The target was a fimbrial-type adhesion domain-containing protein.

Target sequence: MKNKLITTLCYGIFAAAFTHSALAATDISANLHISGSVTDSQNEGCHVDFGDVTSVTLDGRTDKLVPEDVYNSAQAHPVLIHVQGDSTTGECAKRIQESKIALKFTGMPDSGNGQTLGNTLTDDDAARGIGVELFHNNKVVPVNSQLPLSSTGSTGNMEIDLQLVKLDGQTTAGGKIQNSLTLEVAQL

Starting binder sequence: PPYPPITTIDPNGNEIKTFEVFAKVLNDGDGGEDDEEKRERMKRELAELAARVLPEAYLRQLAQQQ

This is the structural model for those sequences.
């Protein structure tokens, strides 16, 4: 008669059991937050290296200084920067390959147009009307601005040149300069 | 200075590095041998300042990284 169709009973049990277990398994698939562990890989950041440099010292003379925005390779001090992730296949490397990384150089700006590093020293021996300007590929890099990292590979290399300059519209006086320069990785 | 660069980590896991920029600039007319002595004195004074500042900054950064 219908006892074989009351195998529907087995079907009902099957459905009820599968509803519970299958929904739990489906919730385990919704635990693709484990794939959301991808979020943890999104926290893989870039390493930045300038060869263990803790300071840079520049020398100059007031009669040899160039104006702001004038690159002079003979006076510029190069800083070589290397950017890489933990691996050539991680999130940092991917962002480098996709040109989604910029570098930001922050420090105390000059009192003029603010594009040049100013002088944190204020004593009688402090230089006045003189700053340290950043250049990349012979072009000005304004302090506190972003500079895109160009690379064709899984790592990035960049040269920044530091140069003493006369600040526009200010009286020039020799002396000492101190500032701090902070390098940050920014995402584009 | 014998201390490594100060390094911290931003919220995205990227390294942040800071270094000090020092300069000495001689005035016009300071181009003789006495100017070399002034240049060396200013260089020494900046190095002494850096030698005082950098260790304290390094130790402070280490303590903050805990």

All structures and effects on binding were computed, not measured.

## Mutant 1: N27L

The predicted outcome of N27L for engagement of the target was no change from the starting design, which remained the reference. Asn27, in a binder loop, had hydrogen-bonded to the backbone of target Gly174. Leucine gave up that bond, while its own backbone bonded to target Thr62. The asparagine amide therefore appeared dispensable.

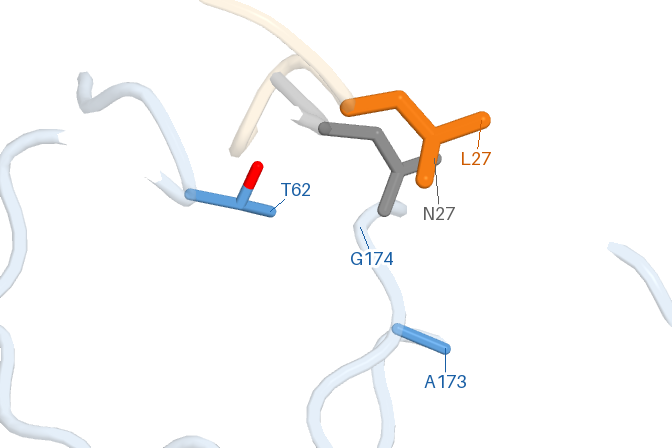
N27L near target Thr62, Ala173 and Gly174, with the old side chain in gray, the new one in orange and target residues in blue. Each close-up shows one of several predicted models, with close polar atoms joined by dashes; the description keeps to bonds found in a majority of the models.

## Mutant 2: V25I

The V25I mutant was assessed next, and its predicted binding was on par with that of the reference. Val25, in the binder's second strand, paired its backbone with target Gly175 and nestled among Gly60, Arg61, Thr62, Ile130, Leu164 and Gly174. Isoleucine preserved these contacts and also reached target Ile177. The pocket apparently accepted the extra carbon without rewarding it, and valine stayed.

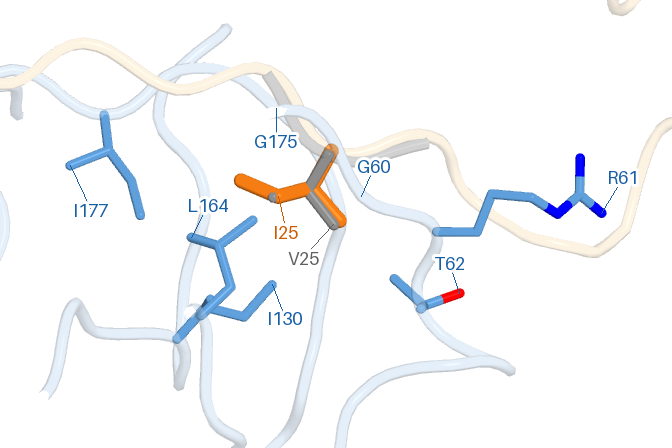
V25I among target residues including Ile130, Leu164 and Ile177.

## Mutant 3: D35E

The D35E mutant was predicted to bind the target better, and it became the reference. Asp35, in the binder's first helix, had made no lasting contact with the target, whereas Glu35 formed a salt bridge with target Arg61. Glutamate carries the same charge on a chain longer by one methylene group, so the gain probably came from reach. Elsewhere, binder Phe22 met target Thr57, and binder Lys38 came near the similarly charged target Arg61.

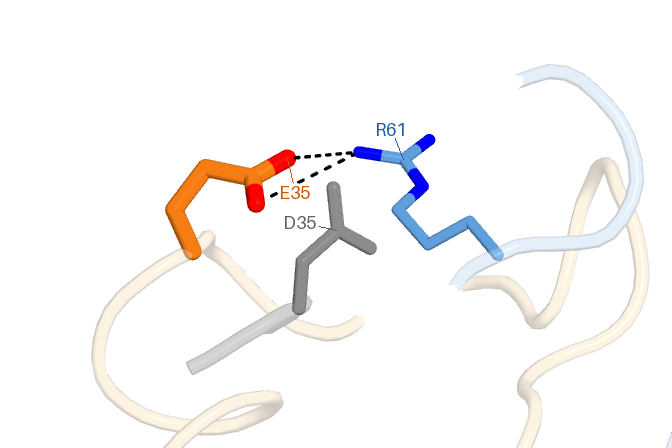
D35E and target Arg61, with the old binder superimposed on the new pose.

## Mutant 4: N14F

The modelled affinity of the N14F mutant seemed the same as that of the reference. Asn14, in the binder's second strand, had hydrogen-bonded to the backbone of target Cys46 and rested against Val185. Phenylalanine lost the bond but spread across target Gly45, Cys46, Ile101, Val185 and Gln187. Broader packing may have offset the polar loss. The replacement was not kept.

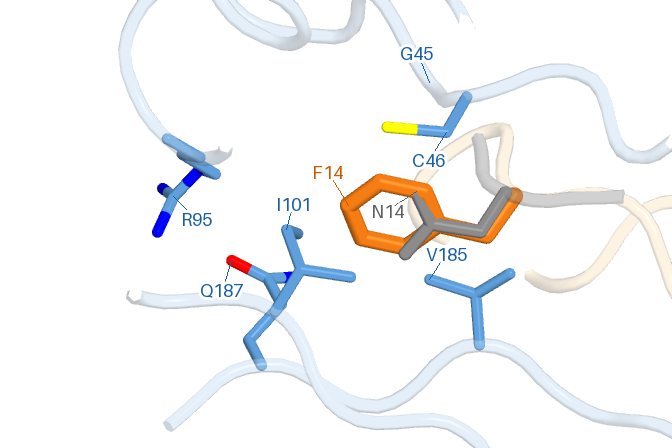
N14F beside target Gly45, Cys46, Arg95, Ile101, Val185 and Gln187.

## Mutant 5: G29D and E56Q

The computed outcome of combining G29D and E56Q was an improvement, and both were carried forward. Neither binder position, 29 in a loop or 56 in the first helix, touched the target consistently before or after replacement. The contacts thus did not explain the gain, and neither replacement could be credited alone.

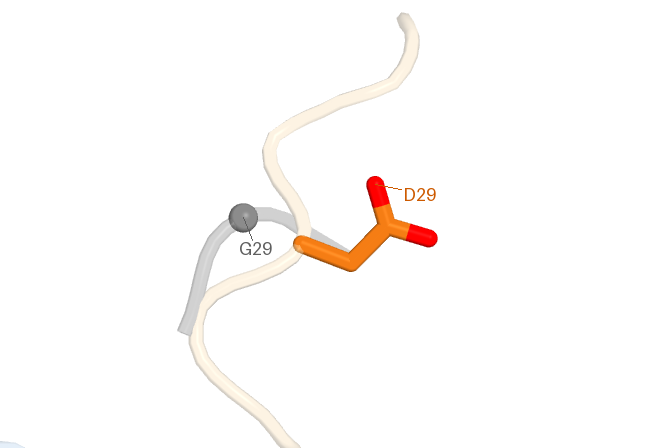
G29D, with no target residue near enough to be drawn.

## Mutant 6: V25I

When V25I was assessed in the updated reference, predicted binding was about equal with either residue. Isoleucine again retained the strand contacts of binder Val25 and added target Ile177. The intervening replacements had evidently not made this extra packing useful, so valine remained.

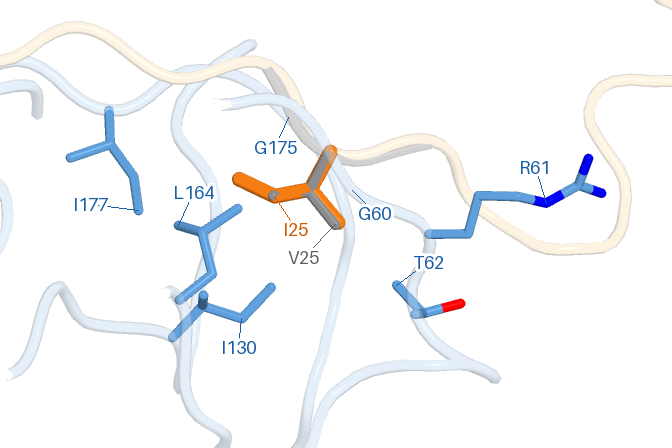
V25I with target Gly60, Arg61, Thr62, Ile130, Leu164, Gly175 and Ile177.

## Mutant 7: F22L

For the F22L mutant, the prediction was better binding, making it the new reference. Phe22, in the binder's second strand, had made backbone hydrogen bonds with target Val56 and Leu58 while its ring lay against Ser55, Thr57 and Gln178. Leucine kept the bonds and the contacts with Thr57 and Gln178, and binder Glu20 now lay against target Ser55.

A smaller, more pliable side chain may have fitted this polar surface better than a rigid ring. The gain came even though binder Phe19 and Leu49 lost touch with target Val79 and Leu121, respectively.

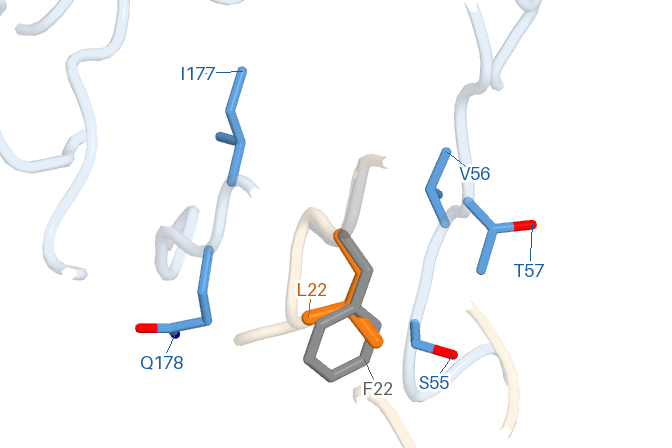
F22L beside target Ser55, Val56, Thr57, Ile177 and Gln178.

## Mutant 8: L22V

The computed affinity of the L22V mutant was far lower than that of the reference, and leucine was retained. Valine preserved the backbone bonds to target Val56 and Leu58 but no longer met Thr57 or Gln178. Although valine generally suits a strand, it was probably too short to span these target side chains.

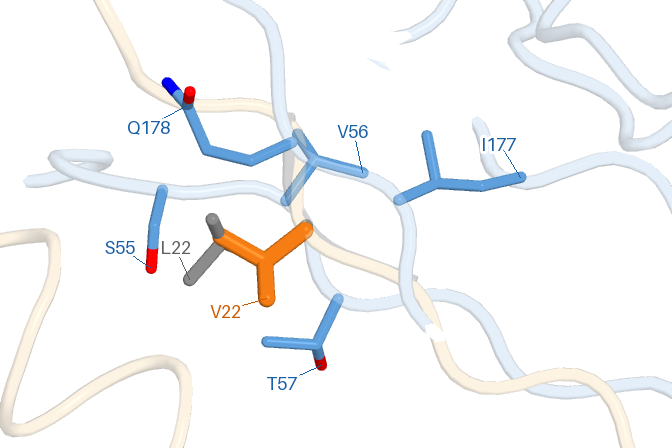
L22V with target residues including Thr57 and Gln178.

## Mutant 9: V25I

With Leu22 now in the binder, the predicted outcome of V25I was still no change. Isoleucine added target Ile177 to the contacts of valine, but binder Ala23 lost its contact with target Leu164. The added bulk seemed merely to redistribute packing along the strand, and the reference stood.

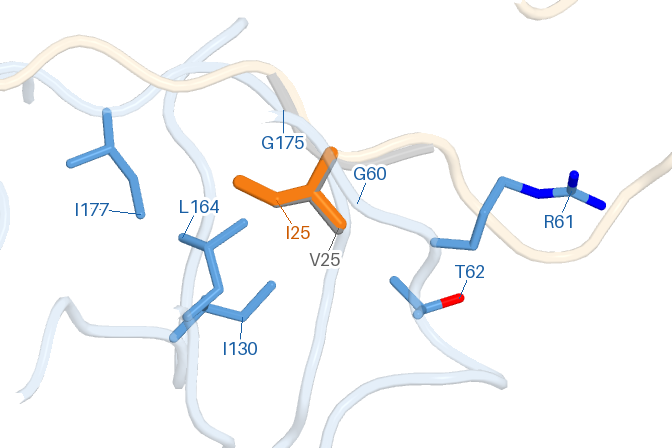
V25I and surrounding target residues, including Thr62, Leu164 and Ile177.

## Mutant 10: D28E

Assessment of the D28E mutant placed its predicted binding level with that of the reference. Asp28, in a binder loop, had bonded through its backbone to target Thr62 and leaned against the likewise negative Asp63. Glutamate kept the bond and lost the packing, yet remained near Asp63. Lengthening the side chain presumably left any repulsion unrelieved. Aspartate was kept.

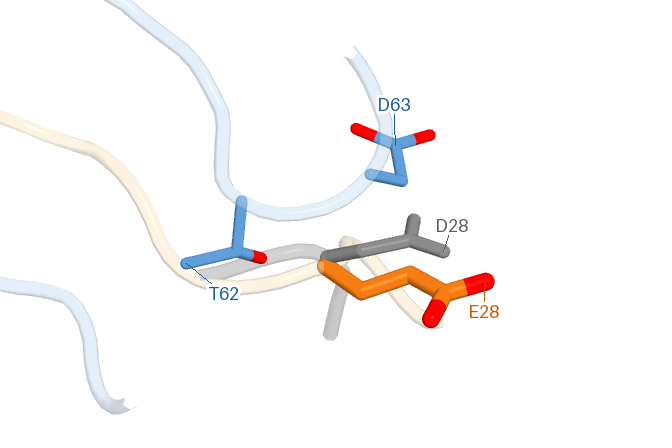
D28E next to target Thr62 and Asp63.

## Mutant 11: F19I

The F19I mutant was predicted to bind about as well as the reference and was not adopted. Phe19, in the binder's second strand, had contacted target Phe50, Thr54, Val56, Leu162 and Leu181. Isoleucine fell short of Val56 and Leu162 but kept the rest, including the backbone bond to Leu181, while binder Lys17 gained contact with target Val48. This largely hydrophobic site apparently did not require an aromatic ring.

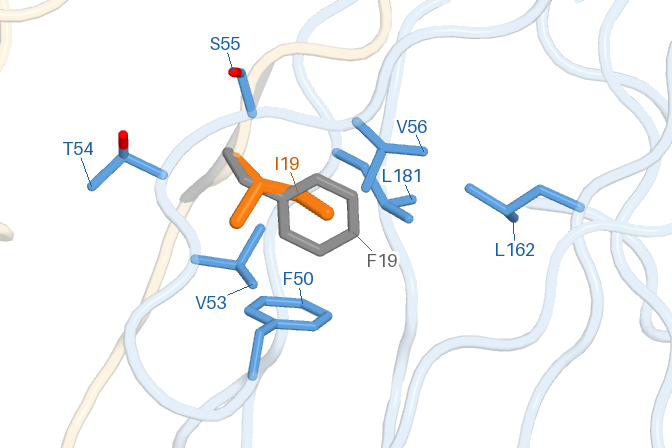
F19I among target residues including Phe50, Thr54, Val56, Leu162 and Leu181.

## Mutant 12: K24Q and R52Y

With K24Q and R52Y together, modelled affinity was lower than that of the reference, and both were dropped. At binder strand position 24, glutamine made the same backbone bonds to target Leu58 and Gly60 as lysine had. In the binder helix, Arg52 had formed a salt bridge with target Asp123, albeit near the positive target Lys176, whereas tyrosine found no stable partner. Losing the bridge was a plausible cause, although the replacements were not tested separately.

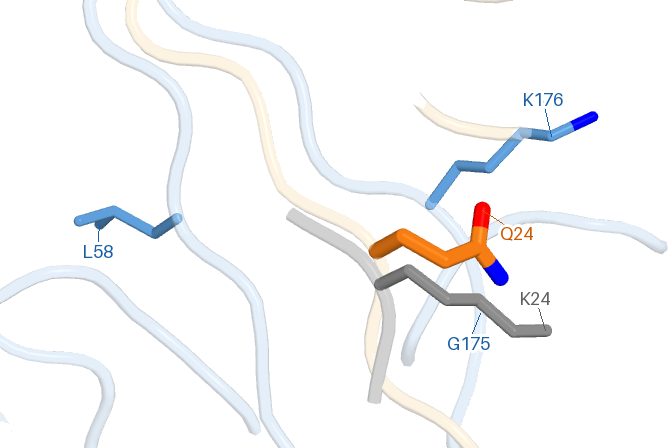
K24Q near target Leu58, Gly175 and Lys176.

## Mutant 13: L22H

The predicted outcome of L22H for engagement of the target was a large loss. Histidine maintained the strand's backbone pairing and hydrogen-bonded to target Gln178, but lacked leucine's packing against Thr57 and Gln178. Binder Glu20 also lost its own bond to Gln178, and binder Phe19 parted from target Thr54. As with valine, the result suggested that side-chain packing mattered here, and a new polar bond did not make up for it. Leucine stayed.

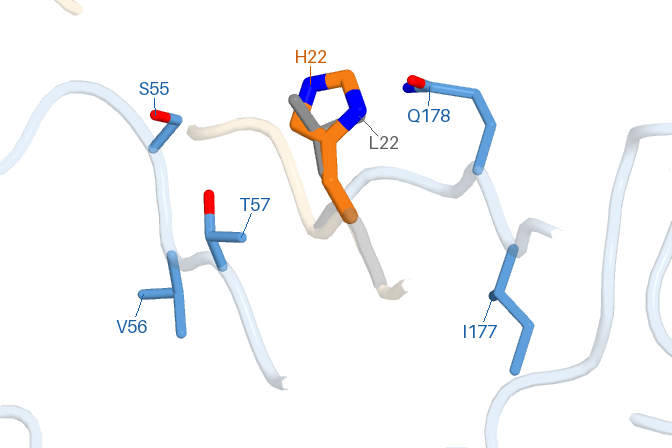
L22H alongside target Ser55, Val56, Thr57, Ile177 and Gln178.

## Mutant 14: N14L and L46E

The mutant carrying N14L and L46E was assessed, and its predicted binding was weaker than that of the reference. Leu14 in the binder strand still touched target Val185 but lost the hydrogen bond to Cys46. Glu46 in the binder helix kept leucine's contact with target Thr57 but put a negative charge near target Asp59. Either repulsion or the lost bond, without the broad packing that phenylalanine had supplied, could have contributed. Neither replacement was retained.

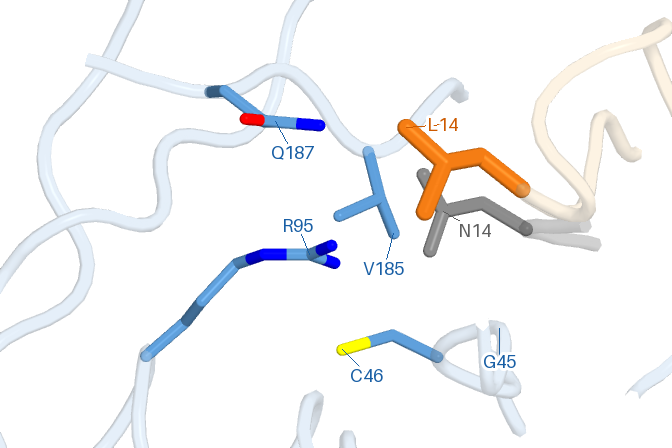
N14L near target Gly45, Cys46, Arg95, Val185 and Gln187.

## Mutant 15: E20A

For the E20A mutant, the prediction was far worse binding, so glutamate remained. Glu20, in the binder's second strand, had hydrogen-bonded to target Gln178 and Ser180, lain against Ser55 and Ser180, and paired its backbone with Thr54 and Val56. Alanine retained only the backbone bond to Val56. The long polar side chain probably both engaged this polar patch and helped hold the adjoining backbone in place.

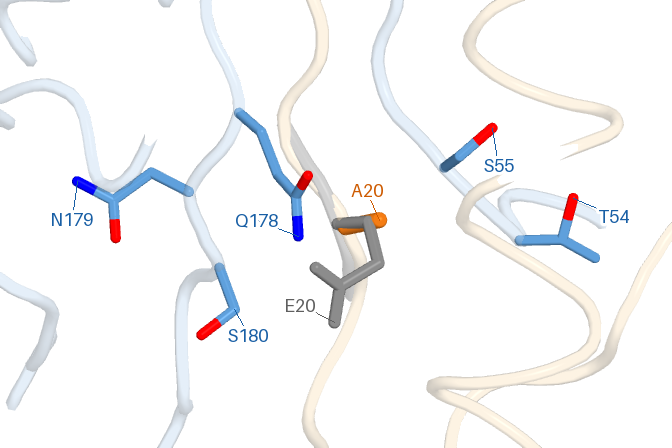
E20A with target Thr54, Ser55, Gln178, Asn179 and Ser180.

## Mutant 16: N27D

The computed affinity of the N27D mutant appeared to match that of the reference, which was left unchanged. Aspartate, similar in shape to asparagine, preserved the hydrogen bond from this binder loop position to the backbone of target Gly174. Together with N27L, this suggested a position tolerant of quite different chemistry.

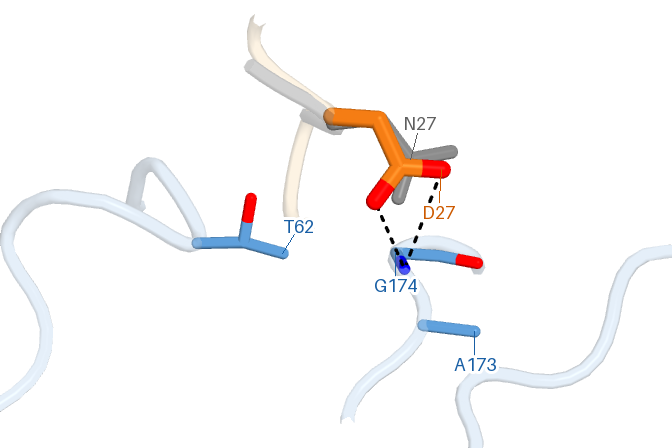
N27D beside target Thr62, Ala173 and Gly174.

## Mutant 17: V25N and L46K

The predicted outcome of V25N with L46K was a large loss, and the pair was discarded. Where binder Val25 had filled its pocket, asparagine only grazed target Gly60 and Gly175. Binder position 46, now lysine, left target Thr57 for Pro78, Leu80 and Glu159, forming a salt bridge with the last. The binder shifted on the target, and its Glu20 lost the hydrogen bonds to target Gln178 and Ser180.

A polar amide may have been unsuited to the pocket lined by target Ile130 and Leu164, or lysine may have drawn the helix away. These possibilities could not be separated.

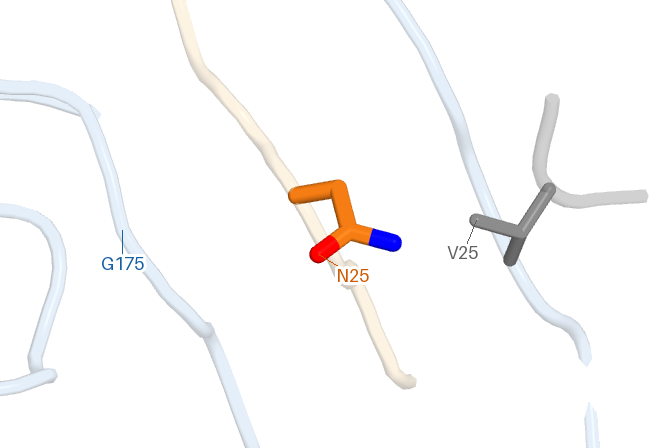
V25N and target Gly175, with the old binder superimposed on the new pose.

## Mutant 18: V21I

On assessment, the modelled binding of the V21I mutant was comparable to that of the reference. Val21, in the binder's second strand, had touched target Val132 and paired its backbone with Asn179. Isoleucine kept these contacts and extended to target Leu162 and Leu181. As at binder position 25, valine apparently supplied enough hydrophobic bulk already, and it was retained.

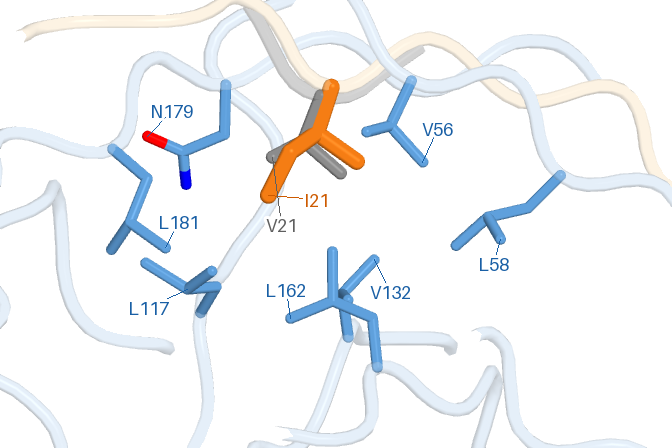
V21I among target residues including Val132, Leu162, Asn179 and Leu181.

## The resulting design

The best design carried G29D, D35E, E56Q and F22L, and was predicted to bind far better than the starting design, with a confidently modelled interface.

Final binder sequence: PPYPPITTIDPNGNEIKTFEVLAKVLNDDDGGEDEEEKRERMKRELAELAARVLPQAYLRQLAQQQ

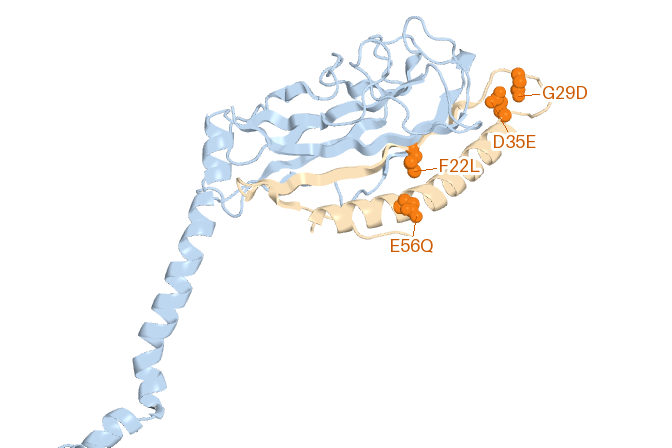
The whole final complex, with the target in pale blue, the binder in pale orange and side chains that differ from the start as orange spheres.

## What the target favored in a binder

The predictions favored a binder strand, spanning residues 14 to 26, whose backbone paired with target segments on either side, Cys46 to Thr62 and Gly175 to Leu183. Binder Phe19, Val21, Ala23 and Val25 supplied nonpolar side chains to a largely hydrophobic surface. Isoleucine was tolerated at positions 19, 21 and 25 but brought no advantage.

The clearest preferences lay between these residues. Binder position 20 favored glutamate, able to bond to target Gln178 and Ser180, and position 22 favored leucine, lying against target Thr57 and Gln178, over phenylalanine. In the binder helix, position 35 favored an acid long enough to reach target Arg61, and Arg52 was probably worth preserving opposite target Asp123. Binder Asp29 and Gln56 helped as a pair for no evident structural reason.

The predictions argued most directly against shortening binder Glu20 to alanine or placing valine or histidine at position 22. Less certainly, since the evidence came from double mutants, they disfavored a polar residue at position 25 and a charge of either sign at position 46. Additional contacts alone did not reliably improve predicted binding.